# Minibinder against the Lon N-terminal domain-containing protein (Actinomycetota)

Target sequence: MLPLGTVLFPSGVLPLQLFEDRYRRMIVDVLAADRELGIVLILRGSEVGGGDLRYDVGTRSRVLEAREAPDGRWSVVVVGLQRVRVDRWMPDDPYPVADVRPMPDLPGPGIDSASYRSLESRLRRLLAGLTELGDPVEAATFDLADDPALGTLQMGALGPFTSYDRQRLLEADLVVERCGILDGLLDGAQGVVDMRLGLDWDAGGPAAGSSR

Starting design, the first parent: GDRRRPFFFDIDPDDPDGLVIQLGSPDDYGAQLREVKEAVRDDPELKREVAEVVAENLDMLDRIERREGSDAIKNGISRQKFFLRVLARALDDA

The predicted pose of the binder on its target:
């Protein structure tokens, strides 16, 4: 397991630069075995428990490509396969290792197509607004999976959310729960974008030009 | 300090995180772009090192994309290539 300051979702692609000795040793071991490693968010700045805290939900990944540079650094590209829950951390030797188990979505009715498409449309609007502000975002031409279980995780990766919010999305056991989290995140992010554009719902600002 | 840390200049040796440019986080990525541009402006060796890492990762992503049949993986690759090309342009402007 590689603790990171970012959240990898299933189907996500993530380039990594591995320069610490322990992680250079990890990638050699991974390539010699099954080319799989776990990605988990680390809780920075926590003083409780006497060190770094790690979240216990992460993503099992597969190495798609790996190259060692002349300076000993490794460039590695991984893809997220499935969510996992950490049952037990082992002592680092020299890199983190854990016992994990698959974390599929719990059974449930899911969400209807209209609600799923509404979330998608709101994300597209949000990304278009960020593009108008000059933020370096991919155009609002992304494609989502037809399956809402995967598609809602992909929305978590695409949106301008914090690592904490992305971790909440990753940890949701039910698709409907994940959608509720997304609903709030999209509203909050859209509100920020609207404020940054210097608009609200009219062109008048505080003076409300037409009324005064 | 560590002018030899291409790409990930905020990685504290005593802090294990901050290894990658985070996709889908425009506020964070924009700030990272500005920091990279400032760091390389007066350090041509660092600029070269970052450009080499960007080129290497673009080549790796291209090779994966050519052999990959999964639409989900191809979409992820295209997104990463987009952000790497934005970084490459920022380096040229620096």
């Amino acid at each position: 397991m590689l603790p990171l300051g970012t959240v990898l979702f299933p189907s996500g692609v993530l380039p990594l630069q591995l320069f610490e000795d322990r992680y250079r040793r990890m990638i050699v071991d991974v390539l010699a075995a099954d080319r799989e490693l776990g990605i988990v968010l680390i809780l920075r700045g926590s003083e409780v428990g006497g060190g770094d805290l790690r979240y216990d939900v992460g993503t099992r990944s597969r190495v798609l490509e790996a190259r060692e540079a002349p300076d000993g650094r490794w460039s590695v590209v991984v893809v997220g396969l499935q969510r996992v829950r950490v049952d037990r951390w082992m002592p680092d030797d020299p890199y983190p290792v854990a016992d994990v188990r698959p974390m599929p979505d719990l059974p449930g009715p899911g969400i209807d197509s209209a609600s799923y498409r509404s979330l998608e449309s709101r994300l597209r609007r949000l990304l278009a607004g960020l593009t108008e502000l000059g933020d370096p975002v991919e155009a609002a031409t992304f494609d989502l999976a037809d399956d809402p279980a995967l598609g809602t995780l992909q929305m978590g990766a695409l949106g301008p959310f914090t690592s904490y919010d992305r971790q909440r999305l990753l940890e949701a056991d039910l698709v409907v729960e994940r959608c509720g989290i997304l609903d709030g995140l999209l509203d909050g992010a859209q509100g920020v974008v609207d404020m940054r554009l210097g608009l609200d719902w009219d062109a008048g600002g505080p003076a409300a030009g037409s009324s005064r | 300090g560590d002018r030899r840390r291409p790409f990930f200049f905020d990685i504290d040796p005593d802090d294990p995180d901050g290894l990658v440019i985070q996709l889908g986080s425009p506020d964070d990525y924009g700030a990272q772009l500005r920091e990279v541009k400032e760091a390389v402006r007066d350090d041509p060796e660092l600029k070269r090192e970052v450009a080499e890492v960007v080129a290497e990762n673009l080549d790796m992503l291209d090779r994966i994309e050519r052999r990959e049949g999964s639409d989900a993986i191809k979409n992820g690759i295209s997104r990463q290539k987009f952000f790497l090309r934005v970084l490459a342009r920022a380096l040229d402007d620096a």

No laboratory affinity measurement supports the binding outcomes below; they are predictions, and the structures are computed too.

## L19T, E56M, M60Y

Assessed with L19T, E56M and M60Y together, the binder is predicted to fall far short of the parent, which stays the starting design. In the parent, Met60 on helix 2 lies against the target's Glu65, Ala66, Arg67, Ser75, Val76 and Val77. Glu56, one turn earlier, forms a salt bridge with the target's Arg73 and a hydrogen bond to its Ser75. Leu19, in a loop, makes only slight contact with the target's Leu2 and Phe19. The candidate's predicted placement is too uncertain for its new contacts to be read. Losing the charge at 56 and the flexible nonpolar chain at 60 may both matter, but the three mutations can't be separated.

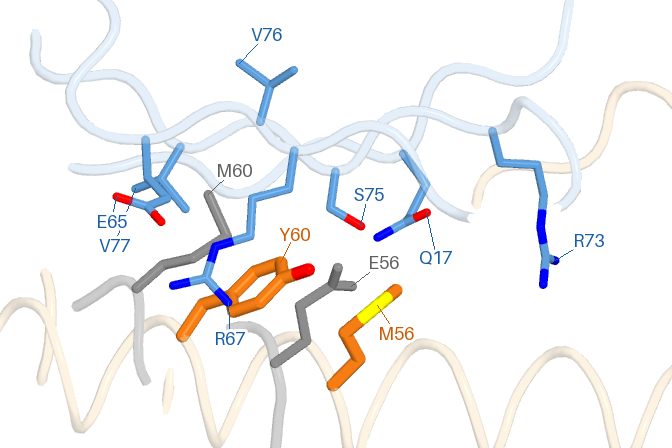
Close-up of M60Y and E56M, with the old side chains in gray, the new ones in orange and target residues, including Glu65, Arg67, Arg73 and Val77, in blue. Here and below, any dashes link polar atoms that lie close in one sampled model; some don't hold up in repeat predictions, and the text doesn't count them.

## R3E, I11S, N57F

Under R3E, I11S and N57F, the interface with the target is predicted to become stronger, and all three mutations pass into the new parent. On helix 2, Asn57 makes a hydrogen bond to the target's Gln17. Phe57 replaces it with broad contact across Pro15, Leu16, Gln17, Ser75 and Val77 of the target. Residue 3, on the first strand, has no steady contact before or after, and Ser11, in a loop, only grazes the target's Leu4 and Phe19. The pose shifts, and Glu56 loses its salt bridge with the target's Arg73. The large aromatic ring at 57 probably suits this mostly nonpolar patch, though the gain belongs to the group.

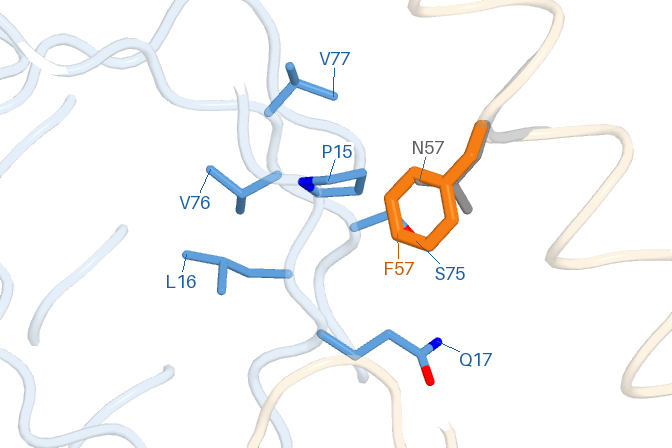
Close-up of N57F, with the target's Pro15, Leu16, Gln17, Ser75, Val76 and Val77.

## F8M, E56L, Q80E

With F8M, E56L and Q80E, the binder is expected to hold the target about as firmly as before, so the parent stays. Phe8, on the first strand, has only light contact with the target's Gln17 and Arg73, and Met8 has none that is steady. On helix 2, Glu56 gives up its hydrogen bond to the target's Ser75, while Leu56 rests against Arg67. On helix 3, Glu80 keeps the contact with the target's Val13 and Pro15 but loses Gln80's hydrogen bond to the backbone of Val13. The pose also shifts. These contacts don't show whether the mutations offset one another or each matter little.

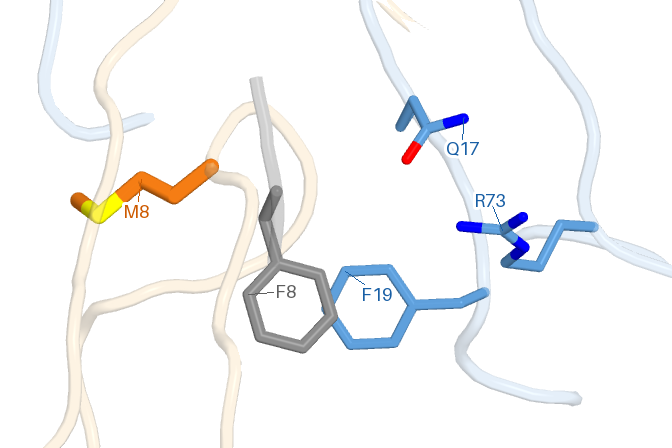
Close-up of F8M, with the target's Gln17, Phe19 and Arg73.

## F8P, D59G, F83Y

In the modelled complex with the target, the F8P, D59G, F83Y variant binds about as favorably as the parent, which is kept. Pro8 trades light contact with the target's Gln17 and Arg73 for contact with Leu2 and Pro3. On helix 2, Gly59 has no side chain to replace Asp59's salt bridge with the target's Arg67. Position 83, on helix 3, only grazes the target's Pro136 as either Phe or Tyr. The pose shifts, and Leu23, Ser25 and Arg79 each lose a contact. Why these losses carry no clear predicted cost is not evident from the contacts.

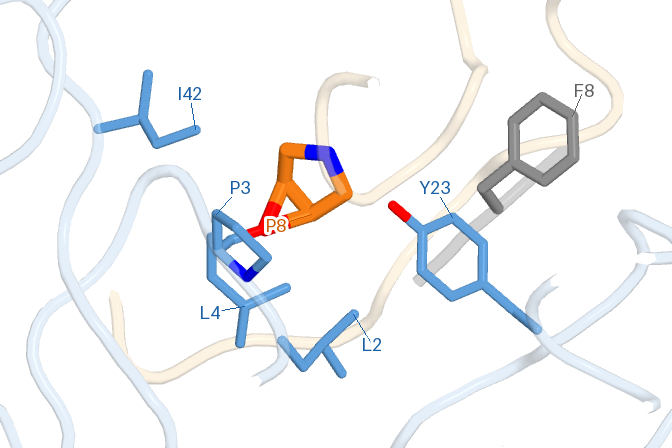
Close-up of F8P, the old binder laid onto the new pose, with the target's Leu2, Pro3, Leu4, Tyr23 and Ile42.

## L23F, G30K, I73H

Assessed with L23F, G30K and I73H, the binder is predicted to outperform the parent, and all three mutations are carried forward. On helix 1, Gly30 hardly meets the target's Pro136. Lys30 lies against Asp135 and Pro136 and forms a salt bridge with Asp135, although the target's Arg196, of like charge, is close. In the loops, Phe23 keeps Leu23's contact with the target's Pro15, and His73 adds Leu64 to Ile73's contact with Val79. On helix 3, Ser78 gains a hydrogen bond to the target's Glu138, while Ile77 and Arg79 each lose a contact. The new opposite-charge pair at 30 is a likely contributor, but the mutations are not tested apart.

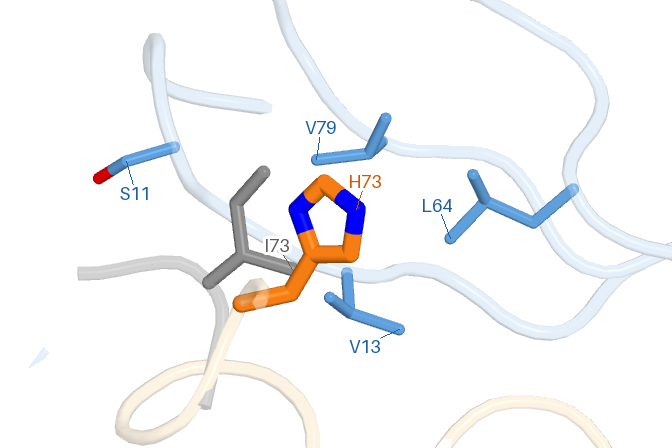
Close-up of I73H, with the target's Ser11, Val13, Leu64 and Val79.

## R4E

Under R4E, the interface with the target is predicted to become neither clearly stronger nor weaker, and the parent stays. Arg4, on the first strand, lies against the target's Val97 and forms a salt bridge with Asp99. Glu4 has the wrong charge for that pairing and only skims the target's Pro3 and Tyr23 in a shifted pose. The contacts alone would suggest a loss, so they don't explain the even result.

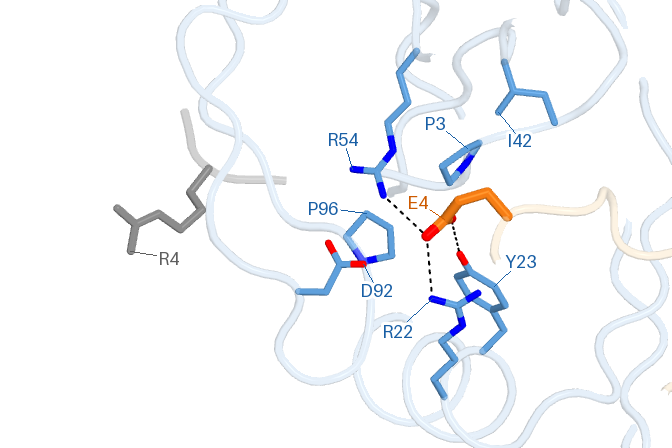
Close-up of R4E, the old binder laid onto the new pose, with target residues including Pro3, Tyr23, Arg54 and Asp92.

## R4K, F9Y, S25N

With R4K, F9Y and S25N, the binder is predicted to hold the target about as firmly as the parent, which remains in place. Lys4 keeps a positive charge but touches the target's Met90 instead of Val97 and Asp99. In the loop after the first strand, Tyr9 gives up Phe9's contact with the target's Leu4, keeps Pro96, and adds Ile42, Trp89 and a hydrogen bond to Arg54. In another loop, Asn25 gains hydrogen bonds to the backbone of the target's Ala157 and Gly159 and to Arg166, but its own backbone loses one to Thr6. Phe57 no longer touches Gln17. The added polar contacts may be balanced by the losses.

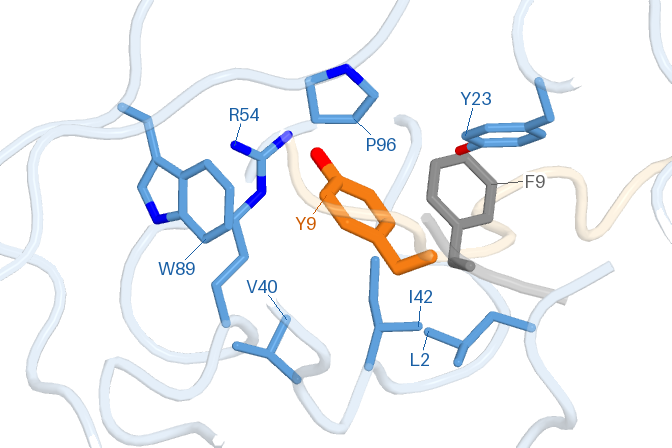
Close-up of F9Y, with target residues including Tyr23, Ile42, Arg54, Trp89 and Pro96.

## R79E

In the modelled complex with the target, the R79E variant binds about as favorably as the parent, which is retained. On helix 3, Arg79 makes a hydrogen bond to the backbone of the target's Ala157 and lies against Leu158, with Arg166 nearby. Glu79 makes only slight contact with the target's Glu138 and Ala157. Removing the like charge near Arg166 may offset the lost contacts.

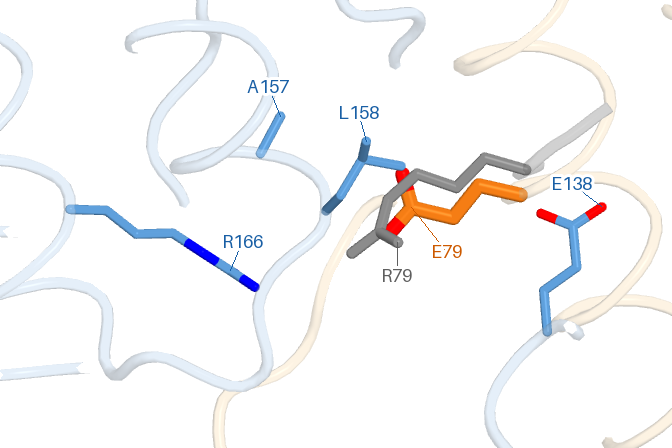
Close-up of R79E, with the target's Glu138, Ala157, Leu158 and Arg166.

## P6A, F7G, Q22A

Assessed with P6A, F7G and Q22A, the binder is predicted to underperform the parent, so none of the three is kept. On the first strand, Pro6 touches the target's Met26, Val30 and Tyr95, and Phe7 touches Gly38, Ala98 and Val100. Their backbones also pair with those of the target's Gly38 and Pro96. Ala6 and Gly7 have no steady contact at all. In a loop, Ala22 loses Gln22's hydrogen bond to the backbone of the target's Gly5. The pose shifts, too. Loss of nonpolar bulk at 6 and 7 is a plausible cause, but Q22A could share in it.

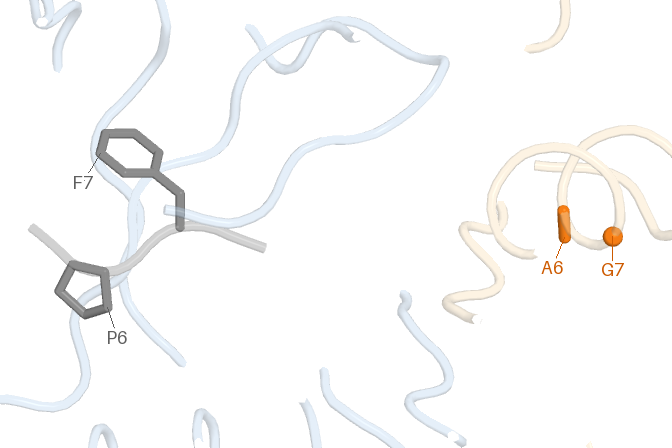
Close-up of F7G and P6A, the old binder laid onto the new pose, with no target residue close enough to be drawn.

## D27F, R63W, F82Y

Under D27F, R63W and F82Y, the interface with the target is predicted to become weaker, and the parent is unchanged. On helix 1, Asp27 touches the target's Thr162 and hydrogen-bonds to Ser163, whereas Phe27 meets only Pro160. On helix 2, Trp63 still touches the target's Glu65 but can't form Arg63's salt bridge with it. On helix 3, Tyr82 keeps Phe82's contacts with Pro136, Val137 and Glu138 and adds a hydrogen bond to the backbone of Val137. The lost polar and charged contacts at 27 and 63 fit the result better than the change at 82, though no mutation is isolated.

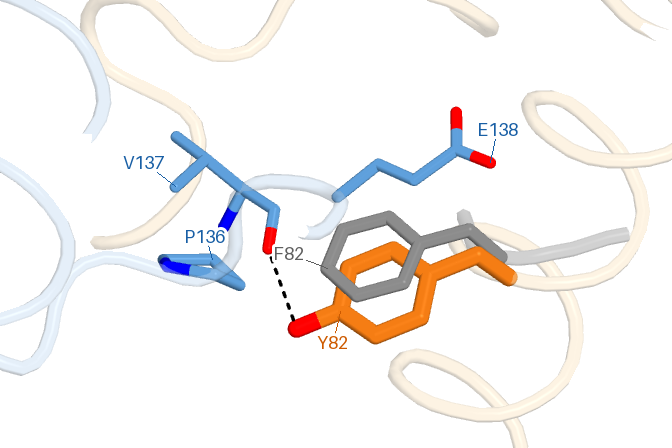
Close-up of F82Y, with the target's Pro136, Val137 and Glu138.

## D12P, E56D, F82L

With D12P, E56D and F82L, the binder is expected to hold the target about as firmly as the parent, which stays. In a loop, Pro12 rests against the target's Arg44, where Asp12 only grazes Glu20. Asp56 swaps Glu56's hydrogen bond to the target's Ser75 for a salt bridge with Arg67. Leu82 keeps contact with Pro136 and Val137 but loses Glu138. Elsewhere, Gln22 gains a hydrogen bond to Thr6, while Lys30 and Arg79 each lose a contact. Gains and losses may roughly cancel.

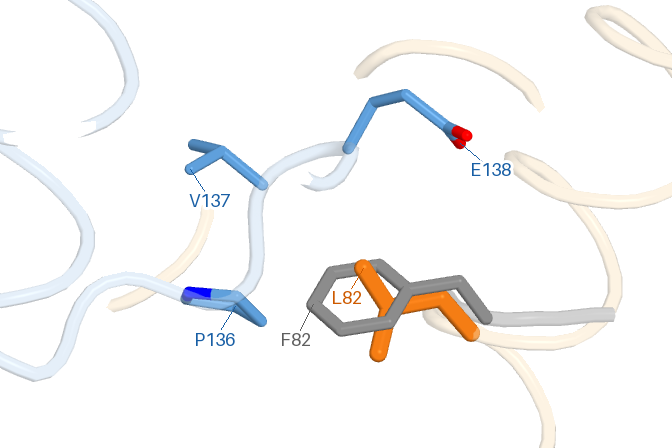
Close-up of F82L, with the target's Pro136, Val137 and Glu138.

## L33K

In the modelled complex with the target, the L33K variant binds about as favorably as the parent, which is kept. Leu33, on helix 1, rests against the target's Pro136. Lys33 has no steady contact, and neighboring Tyr29 also lets go of Pro136. This small nonpolar contact appears to contribute little.

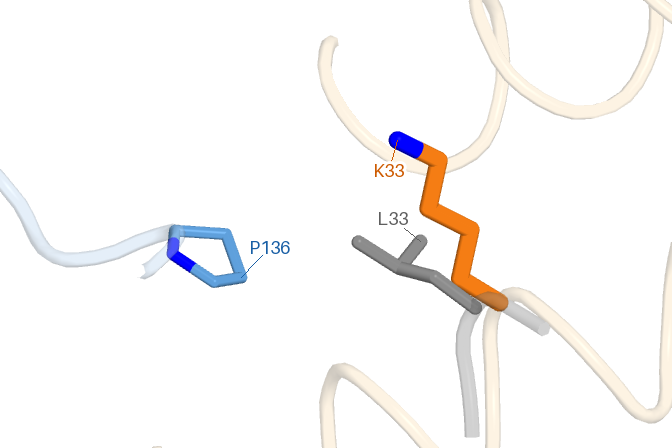
Close-up of L33K, with the target's Pro136.

## M60R, I64M, S78T

Assessed with M60R, I64M and S78T, the binder is predicted to fall far below the parent, which stays. Arg60 gains a salt bridge with the target's Glu65 and a hydrogen bond to the backbone of Ser75, but loses Met60's contact with Val76 and Val77 and sits close to Arg67. One turn later on helix 2, Met64 keeps Leu64 and Val77 but loses Glu65. On helix 3, Thr78 loses Ser78's hydrogen bond to Glu138. The pose shifts, and Asp59 loses its salt bridge with Arg67. Placing a charge where the target offers valines probably hurts, but the share due to each mutation is unknown.

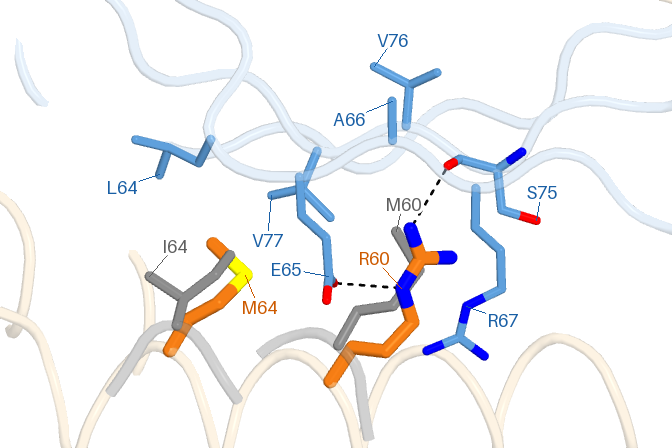
Close-up of M60R and I64M, with target residues including Leu64, Glu65, Arg67, Val76 and Val77.

## F9Y, D10G, R67E

Under F9Y, D10G and R67E, the interface with the target is predicted to become weaker, so the parent holds. Near the end of helix 2, Arg67 forms a salt bridge with the target's Glu65 and a hydrogen bond to the backbone of Leu64. Glu67 has neither. Tyr9 moves from the target's Leu4 and Pro96 to Thr6, Leu14 and Pro15, and residue 10 has no steady contact in either form. The pose shifts, and Ser25 and Asp27 lose contacts. The reversed charge at 67, close to Glu65, is a likely part of the cause, but not an isolated one.

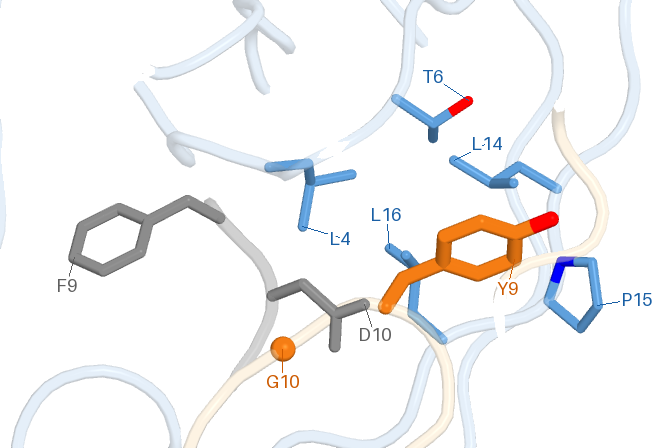
Close-up of F9Y and D10G, the old binder laid onto the new pose, with the target's Leu4, Thr6, Leu14, Pro15 and Leu16.

## R5L

With R5L, the binder is predicted to hold the target more firmly, and the mutation enters the parent. On the first strand, Arg5 forms salt bridges with the target's Asp34 and Glu36 but lies close to the like-charged Arg60. Leu5 gives up those salt bridges and touches Glu36, Leu37, Gly38, Arg60 and Val100, while the backbone pairing with Ala98 stays. Glu3 also gains a salt bridge with Arg60. Broader nonpolar contact, without the like charge near Arg60, may explain the gain, and here the mutation stands alone.

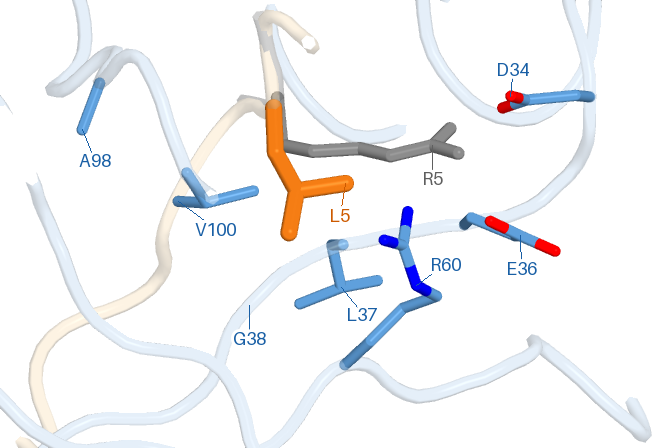
Close-up of R5L, with target residues including Asp34, Glu36, Gly38, Arg60 and Val100.

## The best design

The R5L candidate is the overall best, predicted to bind far more strongly than the starting design. It carries R3E, R5L, I11S, L23F, G30K, N57F and I73H.

Final design: GDERLPFFFDSDPDDPDGLVIQFGSPDDYKAQLREVKEAVRDDPELKREVAEVVAEFLDMLDRIERREGSDAHKNGISRQKFFLRVLARALDDA

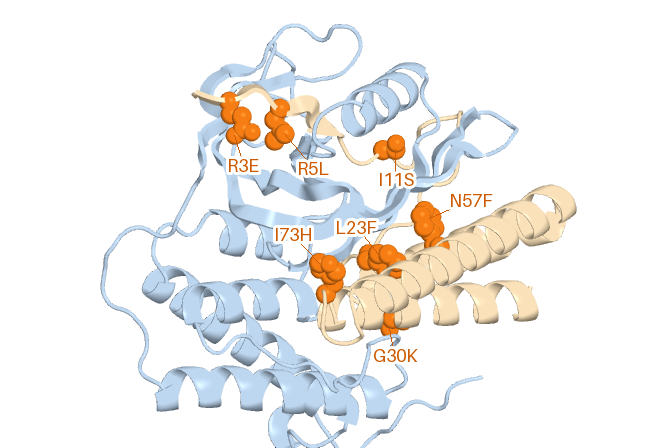
The whole final complex, with the target in pale blue, the binder in pale orange and the side chains that differ from the start as orange spheres.

## What this target wants from a binder

The predictions favor a first strand that pairs with the target's backbone and presents nonpolar side chains. Leu5 has the clearest support, since R5L is tested alone. Pro6 and Phe7 also look worth keeping, though their loss is tested only together with Q22A.

On helix 2, the predictions favor a large aromatic at 57 and methionine at 60, against the target's strands around Val76 and Val77. Both replacements at 60, Tyr and Arg, appear in candidates predicted to be far weaker, always with other mutations. Arg67 suits the target's Glu65, and a negative charge there is best avoided. On helix 1, Lys30 suits Asp135. The evidence for 57, 67 and 30 also comes from grouped mutations.

Positions 4, 33 and 79 look more forgiving: R4E, L33K and R79E each leave predicted binding about the same when tested alone, though all three predate Leu5. Overall, the predictions advise against putting charge on the valine patch, stripping bulk from the first strand, or judging a mutation by its count of new polar contacts.